The target is an HTH LytTR-type domain-containing protein from Bacteroidota, possibly just one domain of it. The site is a largely hydrophobic patch of helices and loops, and the binder is a nanobody, numbered sequentially rather than by an antibody scheme. Every structure and outcome here is computed, and none comes from an assay.

Target: MQKEKIYIQSQTGISFLDIKDILYCVAEGNYTKIMMTDNSSYIVSKHLKKIEEQLPAPIFFRCHRSWIINLNHVKEMCRNQKHTLIMNNHEAIKLSVRNIAKFRKTIDLCFNSFKN

Starting nanobody: EVQLVESGGGLVQPGGSLRLSCAASGYTDGILVMGWYRQAPGKGREFVAAIIFSVFVKYADSVKGRFTISRDNSKNTVYLQMNSLRAEDTAVYYCAAKGMMSNEYDYWGQGTQVTVSS

Structure prediction before any mutation:
């Protein structure tokens, strides 16, 4: 398997980001902030939808109108705060009601592909 | 390519415990699922356990309650804690991984022998 990267144009110029190191992407006004696992970030002048199109599903999941998360960096799903995911950086991210069923289906499909 | 290396197998008495490890190396980006299969002599491979996105786990009914799968994403390592081992758990245990970034290749380790006997 070749190493997978995403190309972005940020405030510091052109960067090739390792997809495995992206924690999440969040809409901030006219910009998208890409948060990395090493606590660095990149600001790009693209809408979140355009960033989403470059990211591999189902690993990157649009859990909210303003958030795309990397499911490989989810630490836990909180049972006491229904539909909340805790990321490895300890941020809590709420799934929208609309996306709960889609999220569960995504997990089931990943498992079924492995078992089969 | 992804390479999977199992370790931790061995000989153990009934009721004992072992912890298997599987280290993934190479181009591990986009691995969706890691887990374990086992194969006893003269039998087909059977599913044992899987971990999806590092937090969601599934188990075969025969090991549920006795085995625990976990993952360390910083090391790309998956563990299988096997407790209350029985003679029927004797098998070669294979680490397996499923990726999504390429044509969904199945990756397999070489296997590690687990023998449960007096």
């Amino acid at each position: 398997m070749q190493k997978e990267k995403i190309y972005i144009q940020s405030q510091t110029g052109i960067s090739f980001l390792d997809i495995k190191d992206i924690l999440y992407c969040v809409a901030e006004g006219n910009y998208t902030k890409i948060m990395m696992t090493d606590n660095s970030s990149y600001i790009v002048s693209k809408h979140l939808k355009k960033i989403e199109e470059q990211l591999p599903a189902p690993i990157f999941f649009r859990c909210h109108r303003s958030w795309i998360i990397n499911l490989n960096h989810v630490k836990e799903m909180c049972r006491n705060q229904k539909h909340t995911l805790i990321m490895n950086n300890h941020e809590a991210i709420k799934l929208s009601v609309r996306n709960i069923a889609k999220f569960r289906k995504t997990i089931d499909l990943c498992f079924n592909s492995f078992k089969n | 390519e992804v390479q999977l290396v199992e370790s931790g197998g061995g000989l153990v008495q009934p009721g004992g415990s072992l912890r298997l490890s599987c280290a993934a190396s190479g181009y591990t980006d986009g691995i969706l699922v890691m887990g374990w299969y086992r194969q006893a002599p003269g039998k087909g491979r059977e599913f044992v356990a899987a971990i999806i996105f590092s937090v969601f786990v599934k188990y075969a009914d025969s090991v549920k309650g006795r085995f625990t799968i976990s993952r360390d994403n910083s090391k790309n390592t998956v563990y299988l804690q096997m407790n209350s081992l029985r003679a029927e758990d004797t098998a070669v245990y294979y680490c397996a991984a499923k990726g999504m970034m390429s044509n969904e290749y199945d990756y397999w380790g070489q296997g590690t022998q687990v023998t449960v006997s007096s």

At the start, the binder's CDR2 covers target Ile107, Cys110 and Phe111, CDR1 reaches Lys20 and Ile59, and framework and CDR3 residues surround Phe114. Each mutant is built on the best design so far, called the reference. All swaps are in the binder.

## Mutant 1

Q: What do D29F and I52A do?

A: The mutant comes out ahead in the prediction and becomes the reference. In CDR1, Asp29 touches only target Lys20, while Phe29 adds Ile19, Pro56 and Ile59, plausibly because a ring suits these hydrophobic neighbours. In CDR2, Ala52 keeps target Phe111 but gives up Ile107 and Cys110. Neither swap is tested alone.

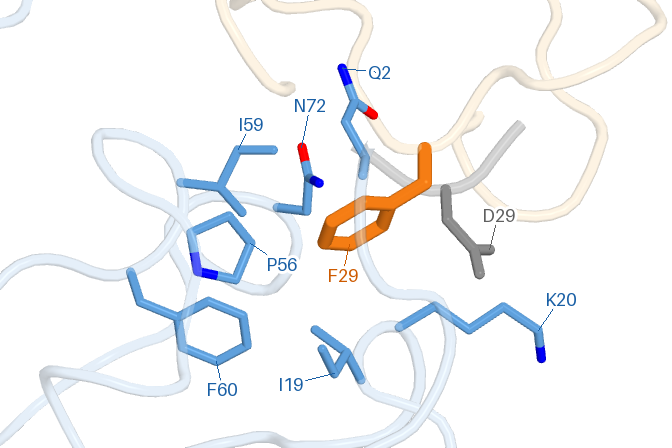
D29F near target Ile19, Lys20, Pro56 and Ile59, with the old side chain gray, the new one orange and target residues blue. Dashes in these pictures mark polar contacts in a single prediction; the text follows the consensus of the predictions, so the two can differ.

## Mutant 2

Q: How do A52E and S54A fare in CDR2?

A: They score far below the reference, with no reliable binding pose. Glu52 may bury a charge beside target Phe111, and Ala54 lacks the hydroxyl of a serine that hydrogen-bonds to target Val74's backbone.

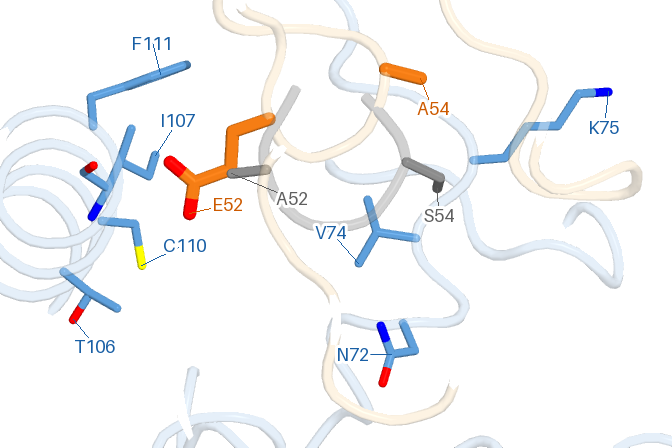
A52E and S54A near target Val74 and Phe111.

## Mutant 3

Q: What about G35M, V55D and A97L?

A: This mutant comes out far behind, and its placement is uncertain. Binder Gly35 and Ala97 only graze target Phe114, so larger residues may not fit. Asp55 puts a charge where valine rests against target Val74, Lys75 and acidic Glu76.

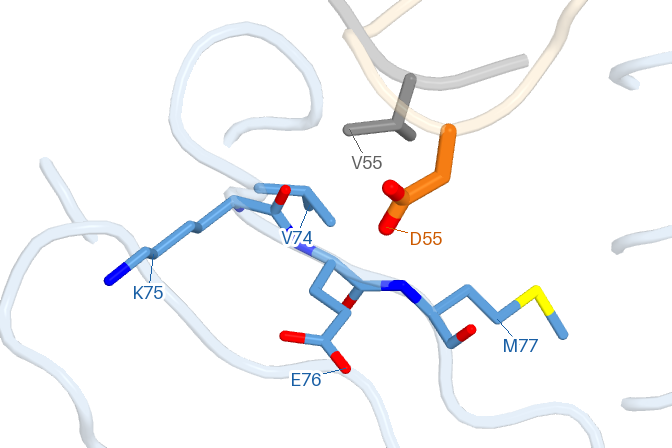
V55D, laid onto the reference pose, beside target Val74, Lys75 and Glu76.

## Mutant 4

Q: What happens with I51L and F53H in CDR2?

A: The pair scores far below the reference. Binder position 51 skims target Phe111 either way. His53 keeps target Leu71 and hydrogen-bonds to Asn72, but loses phenylalanine's packing with Pro58, Ile59, Ile107 and Cys110. A smaller, polar ring probably serves this greasy pocket poorly.

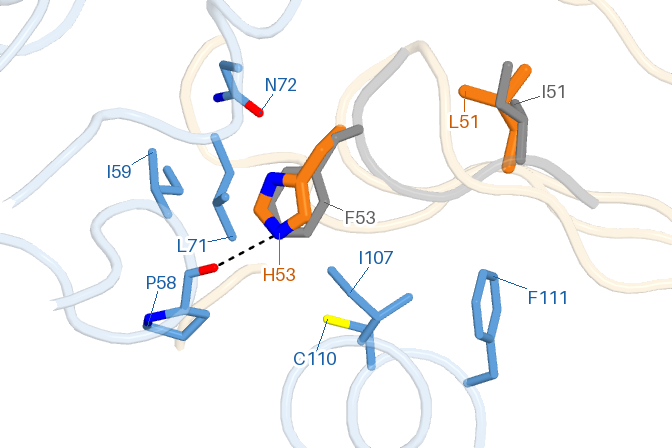
F53H and I51L with target Ile59, Leu71, Asn72, Ile107 and Phe111.

## Mutant 5

Q: Where do A50N and K58Y lead?

A: They come out behind. Like alanine, binder Asn50 touches target Phe111 and Phe114, but it may pay for burying an amide. Tyr58 removes a positive charge near target Lys115, yet mostly loses lysine's contact with Phe111.

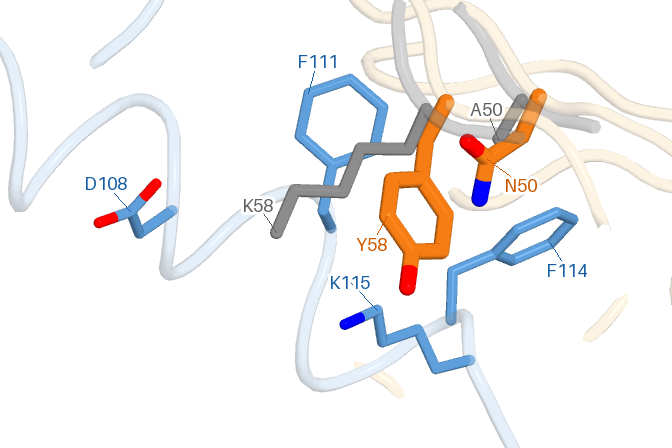
A50N and K58Y near target Phe111, Phe114 and Lys115.

## Mutant 6

Q: What follows from L32Q and A52S?

A: The mutant scores far below the reference, and the pose shifts. Binder Gln32 leaves leucine's partners, target Pro58, Ile59 and Cys110, for Arg104, Ile107 and Asp108. Ser52 trades target Phe111 for Phe114 and, like Gln32, hydrogen-bonds to Asp108. The new bonds apparently cannot replace the original packing.

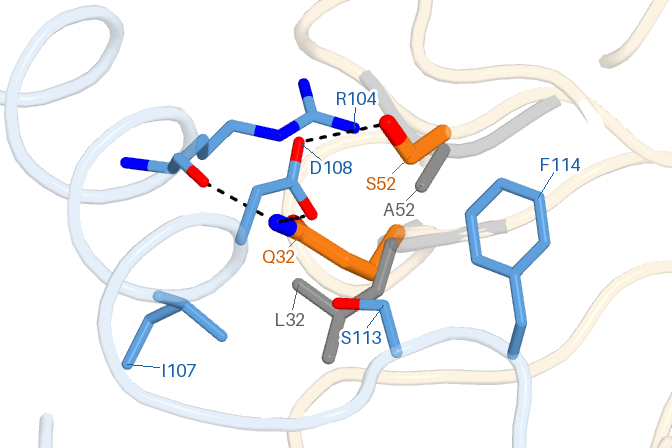
L32Q and A52S near target Arg104, Asp108 and Phe114, with the old binder laid onto the new pose.

## Mutant 7

Q: How does CDR1 take G30I and V33L?

A: The mutant comes out behind. Binder Ile30 merely brushes target Gln2. Val33 spans target Cys110, Phe111 and Phe114, whereas Leu33 holds only Phe111, suggesting that shape matters as well as hydrophobicity.

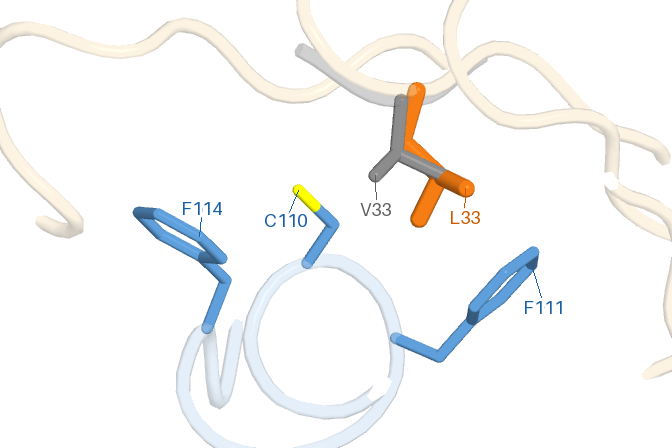
V33L beside target Cys110, Phe111 and Phe114.

## Mutant 8

Q: What do L32I, S54D and A96V change?

A: Together they score below the reference. Each sheds a contact that may matter: Ile32 loses target Pro58, Asp54 the hydrogen bond to Val74, and Val96, in CDR3, its hold on Phe114.

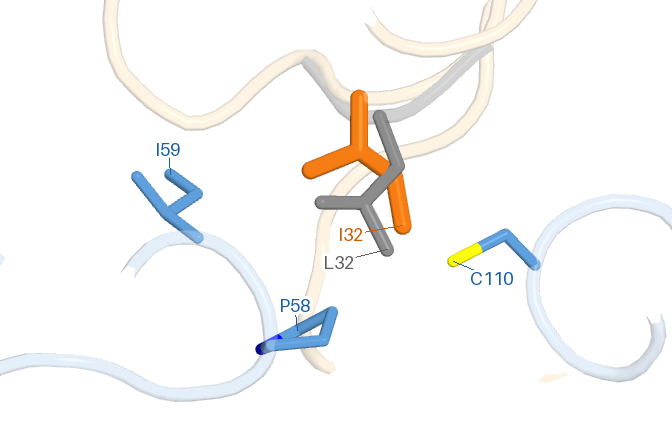
L32I beside target Pro58, Ile59 and Cys110.

## Mutant 9

Q: And V33M with G35W?

A: This pair comes out behind. Met33 keeps valine's partners and Trp35 settles against target Phe114. However, binder Tyr37 stops packing there and Leu32 loses target Cys110, so the added bulk may displace its neighbours.

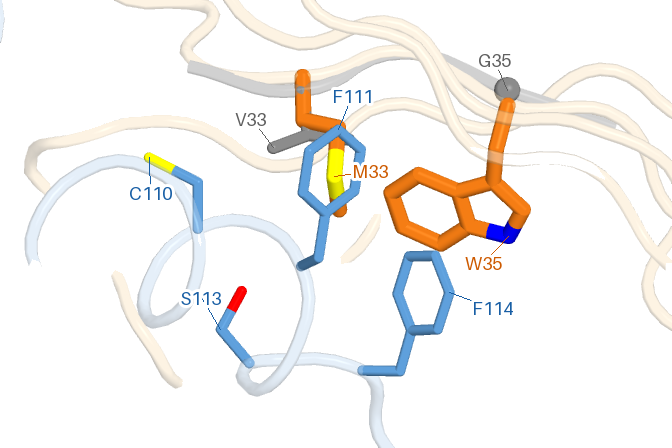
V33M and G35W near target Cys110, Phe111 and Phe114.

## Mutant 10

Q: How do G30S and V33Y compare?

A: They score far below the reference. Binder Ser30 makes no lasting contact. Tyr33 gains a hydrogen bond to target Ser113 but loses Phe111, perhaps because its ring is too large for valine's space.

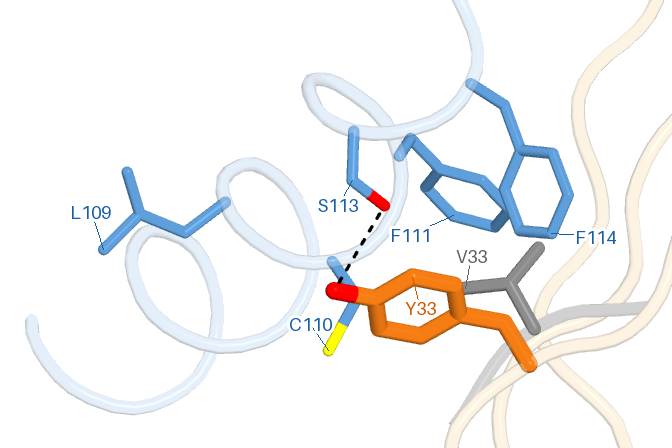
V33Y with target Cys110, Phe111, Ser113 and Phe114.

## Mutant 11

Q: What comes of V33W, F56Y and A96F?

A: The mutant comes out far behind, in an altered pose. Binder Trp33 and Phe96 both lose target Phe114, turning to Ile107 and Phe111 respectively, while Tyr56 exchanges Phe111 for Arg104. The bulkier rings may push the nanobody out of position.

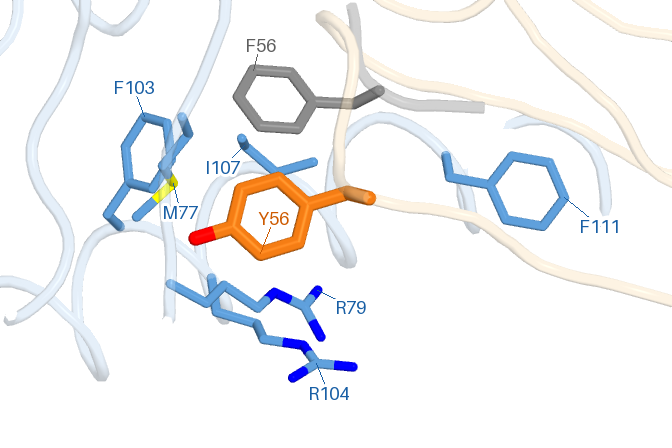
F56Y near target Met77, Phe103, Arg104 and Ile107.

## Mutant 12

Q: What is the effect of L32N and A96L?

A: The prediction is about level, so the reference stays. Binder Asn32 keeps only target Ile59, and Leu96 touches Phe114 as alanine does. Contacts elsewhere come and go, without clearly explaining why the loss is tolerated.

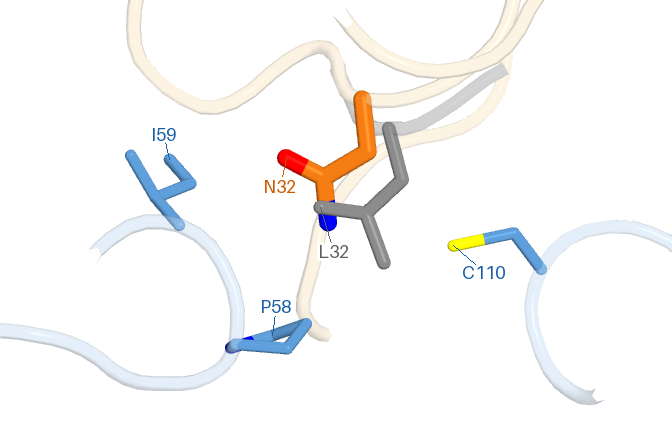
L32N beside target Pro58, Ile59 and Cys110.

## Mutant 13

Q: What do Y27Q and G30S do in CDR1?

A: They score about even with the reference, which is retained. Gln27 gives up tyrosine's contacts with target Gln2 and Glu4, suggesting these are dispensable, and Ser30 only grazes Gln2. Since G30S is tolerated here, V33Y is the likelier problem in mutant 10.

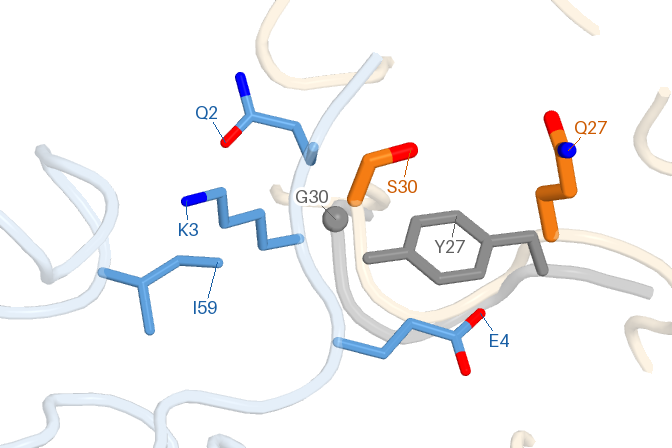
Y27Q and G30S near target Gln2, Glu4 and Ile59.

## Mutant 14

Q: How about G30Y, V57T and M101Y?

A: This mutant scores above the reference and replaces it. Where glycine hardly reaches, binder Tyr30 lies against target Gln2, Pro56 and Ile59 and hydrogen-bonds to the Lys3 backbone. Thr57 still skims target Phe111, and CDR3's Tyr101 keeps methionine's contact with Gln2. Tyr30's long, polar-tipped ring is a plausible explanation, though it is not isolated.

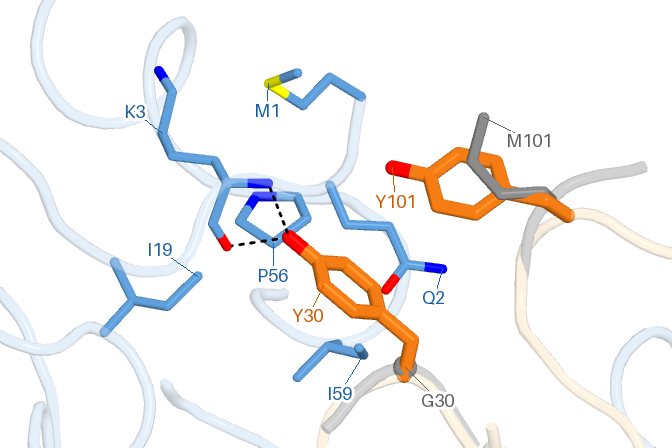
G30Y and M101Y near target Gln2, Lys3, Pro56 and Ile59.

## Mutant 15

Q: What happens with F53V and F56K?

A: The mutant comes out far behind the new reference, with no dependable pose. Binder Val53 probably underfills the pocket by target Ile59, Leu71 and Cys110. Lys56 brings a charge where a ring covers target Phe103, Ile107 and Phe111.

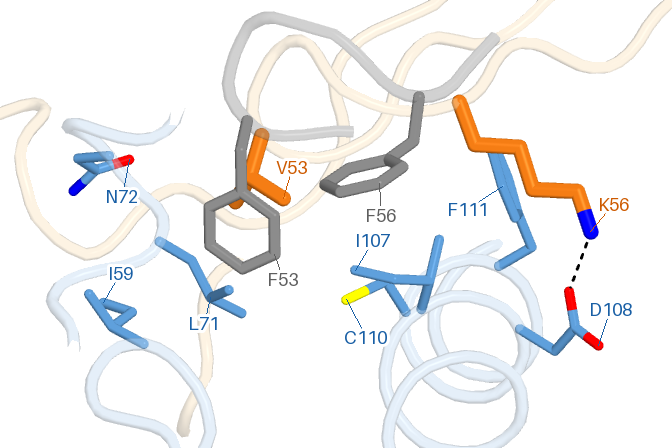
F53V and F56K near target Leu71, Ile107, Cys110 and Phe111.

## Mutant 16

Q: Where do G35S, A50M and F53T land?

A: They score far below the reference, and the model cannot place the binder convincingly. Ser35 and Met50 enlarge small residues facing target Phe114, while Thr53 removes the ring from its pocket. Crowding, an empty cavity or both could be responsible.

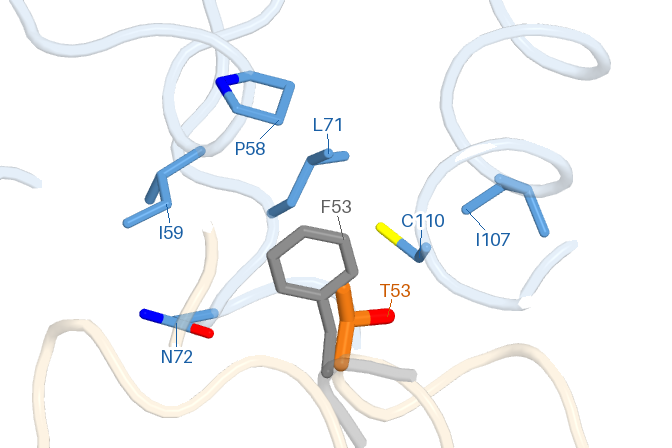
F53T among target Ile59, Leu71, Ile107 and Cys110.

## Mutant 17

Q: What do F29L, G35R and E104Q bring?

A: The trio comes out behind. Binder Leu29 keeps target Ile19 and Lys20 but loses Ile59 and Phe60, and Gln104 drops a faint contact with Ser113. Arg35 hydrogen-bonds to target Phe111's backbone and lies on Phe114, seemingly at the expense of binder Tyr37 and Phe47, which both lose Phe114.

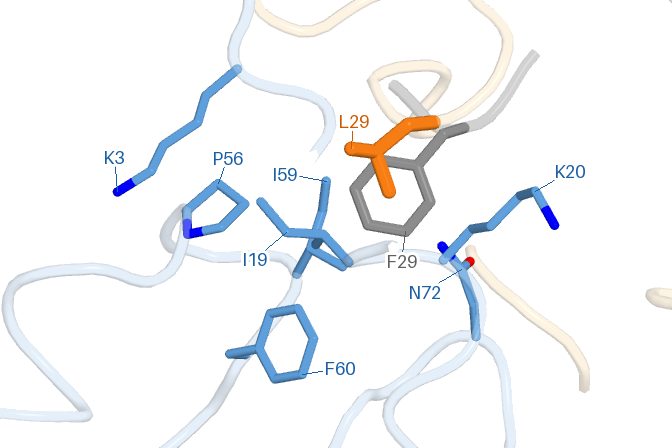
F29L near target Ile19, Lys20, Ile59 and Phe60.

## The resulting design

Mutant 14 is the best overall, carrying D29F, G30Y, I52A, V57T and M101Y. It comes out far ahead of the start in the prediction, with moderate confidence in its interface.

Final nanobody: EVQLVESGGGLVQPGGSLRLSCAASGYTFYILVMGWYRQAPGKGREFVAAIAFSVFTKYADSVKGRFTISRDNSKNTVYLQMNSLRAEDTAVYYCAAKGMYSNEYDYWGQGTQVTVSS

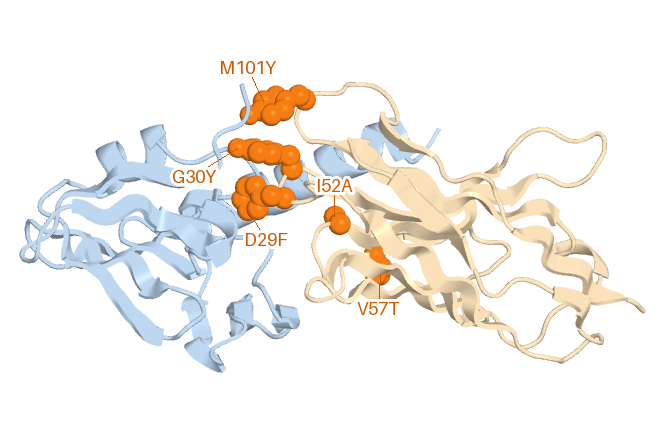
The final complex, with the target pale blue, the binder pale orange and side chains changed from the start as orange spheres.

## What this target wants

The predictions favor hydrophobic side chains of well-matched size, although the swaps come in groups and each position's role is inferred. In CDR2, they favor Phe53 in the pocket formed by target Ile59, Leu71, Ile107 and Cys110, with Phe56 over Phe103, Ile107 and Phe111. Ser54 and Val55 meet the target around Val74. In CDR1, aromatic Phe29 and Tyr30 extend coverage toward target Ile19 and Pro56.

Around target Phe111 and Phe114, the predictions favor compact binder residues: Val33, Gly35, Ala50 and Ala52, with framework Tyr37 and Phe47 holding Phe114. Binder positions 27, 32 and 96 accept some substitutions.

They disfavor extra bulk at binder positions 33 and 35, smaller or polar residues at 53, and new charges in CDR2's hydrophobic face. Here, a new hydrogen bond that displaces close packing tends to be a poor trade.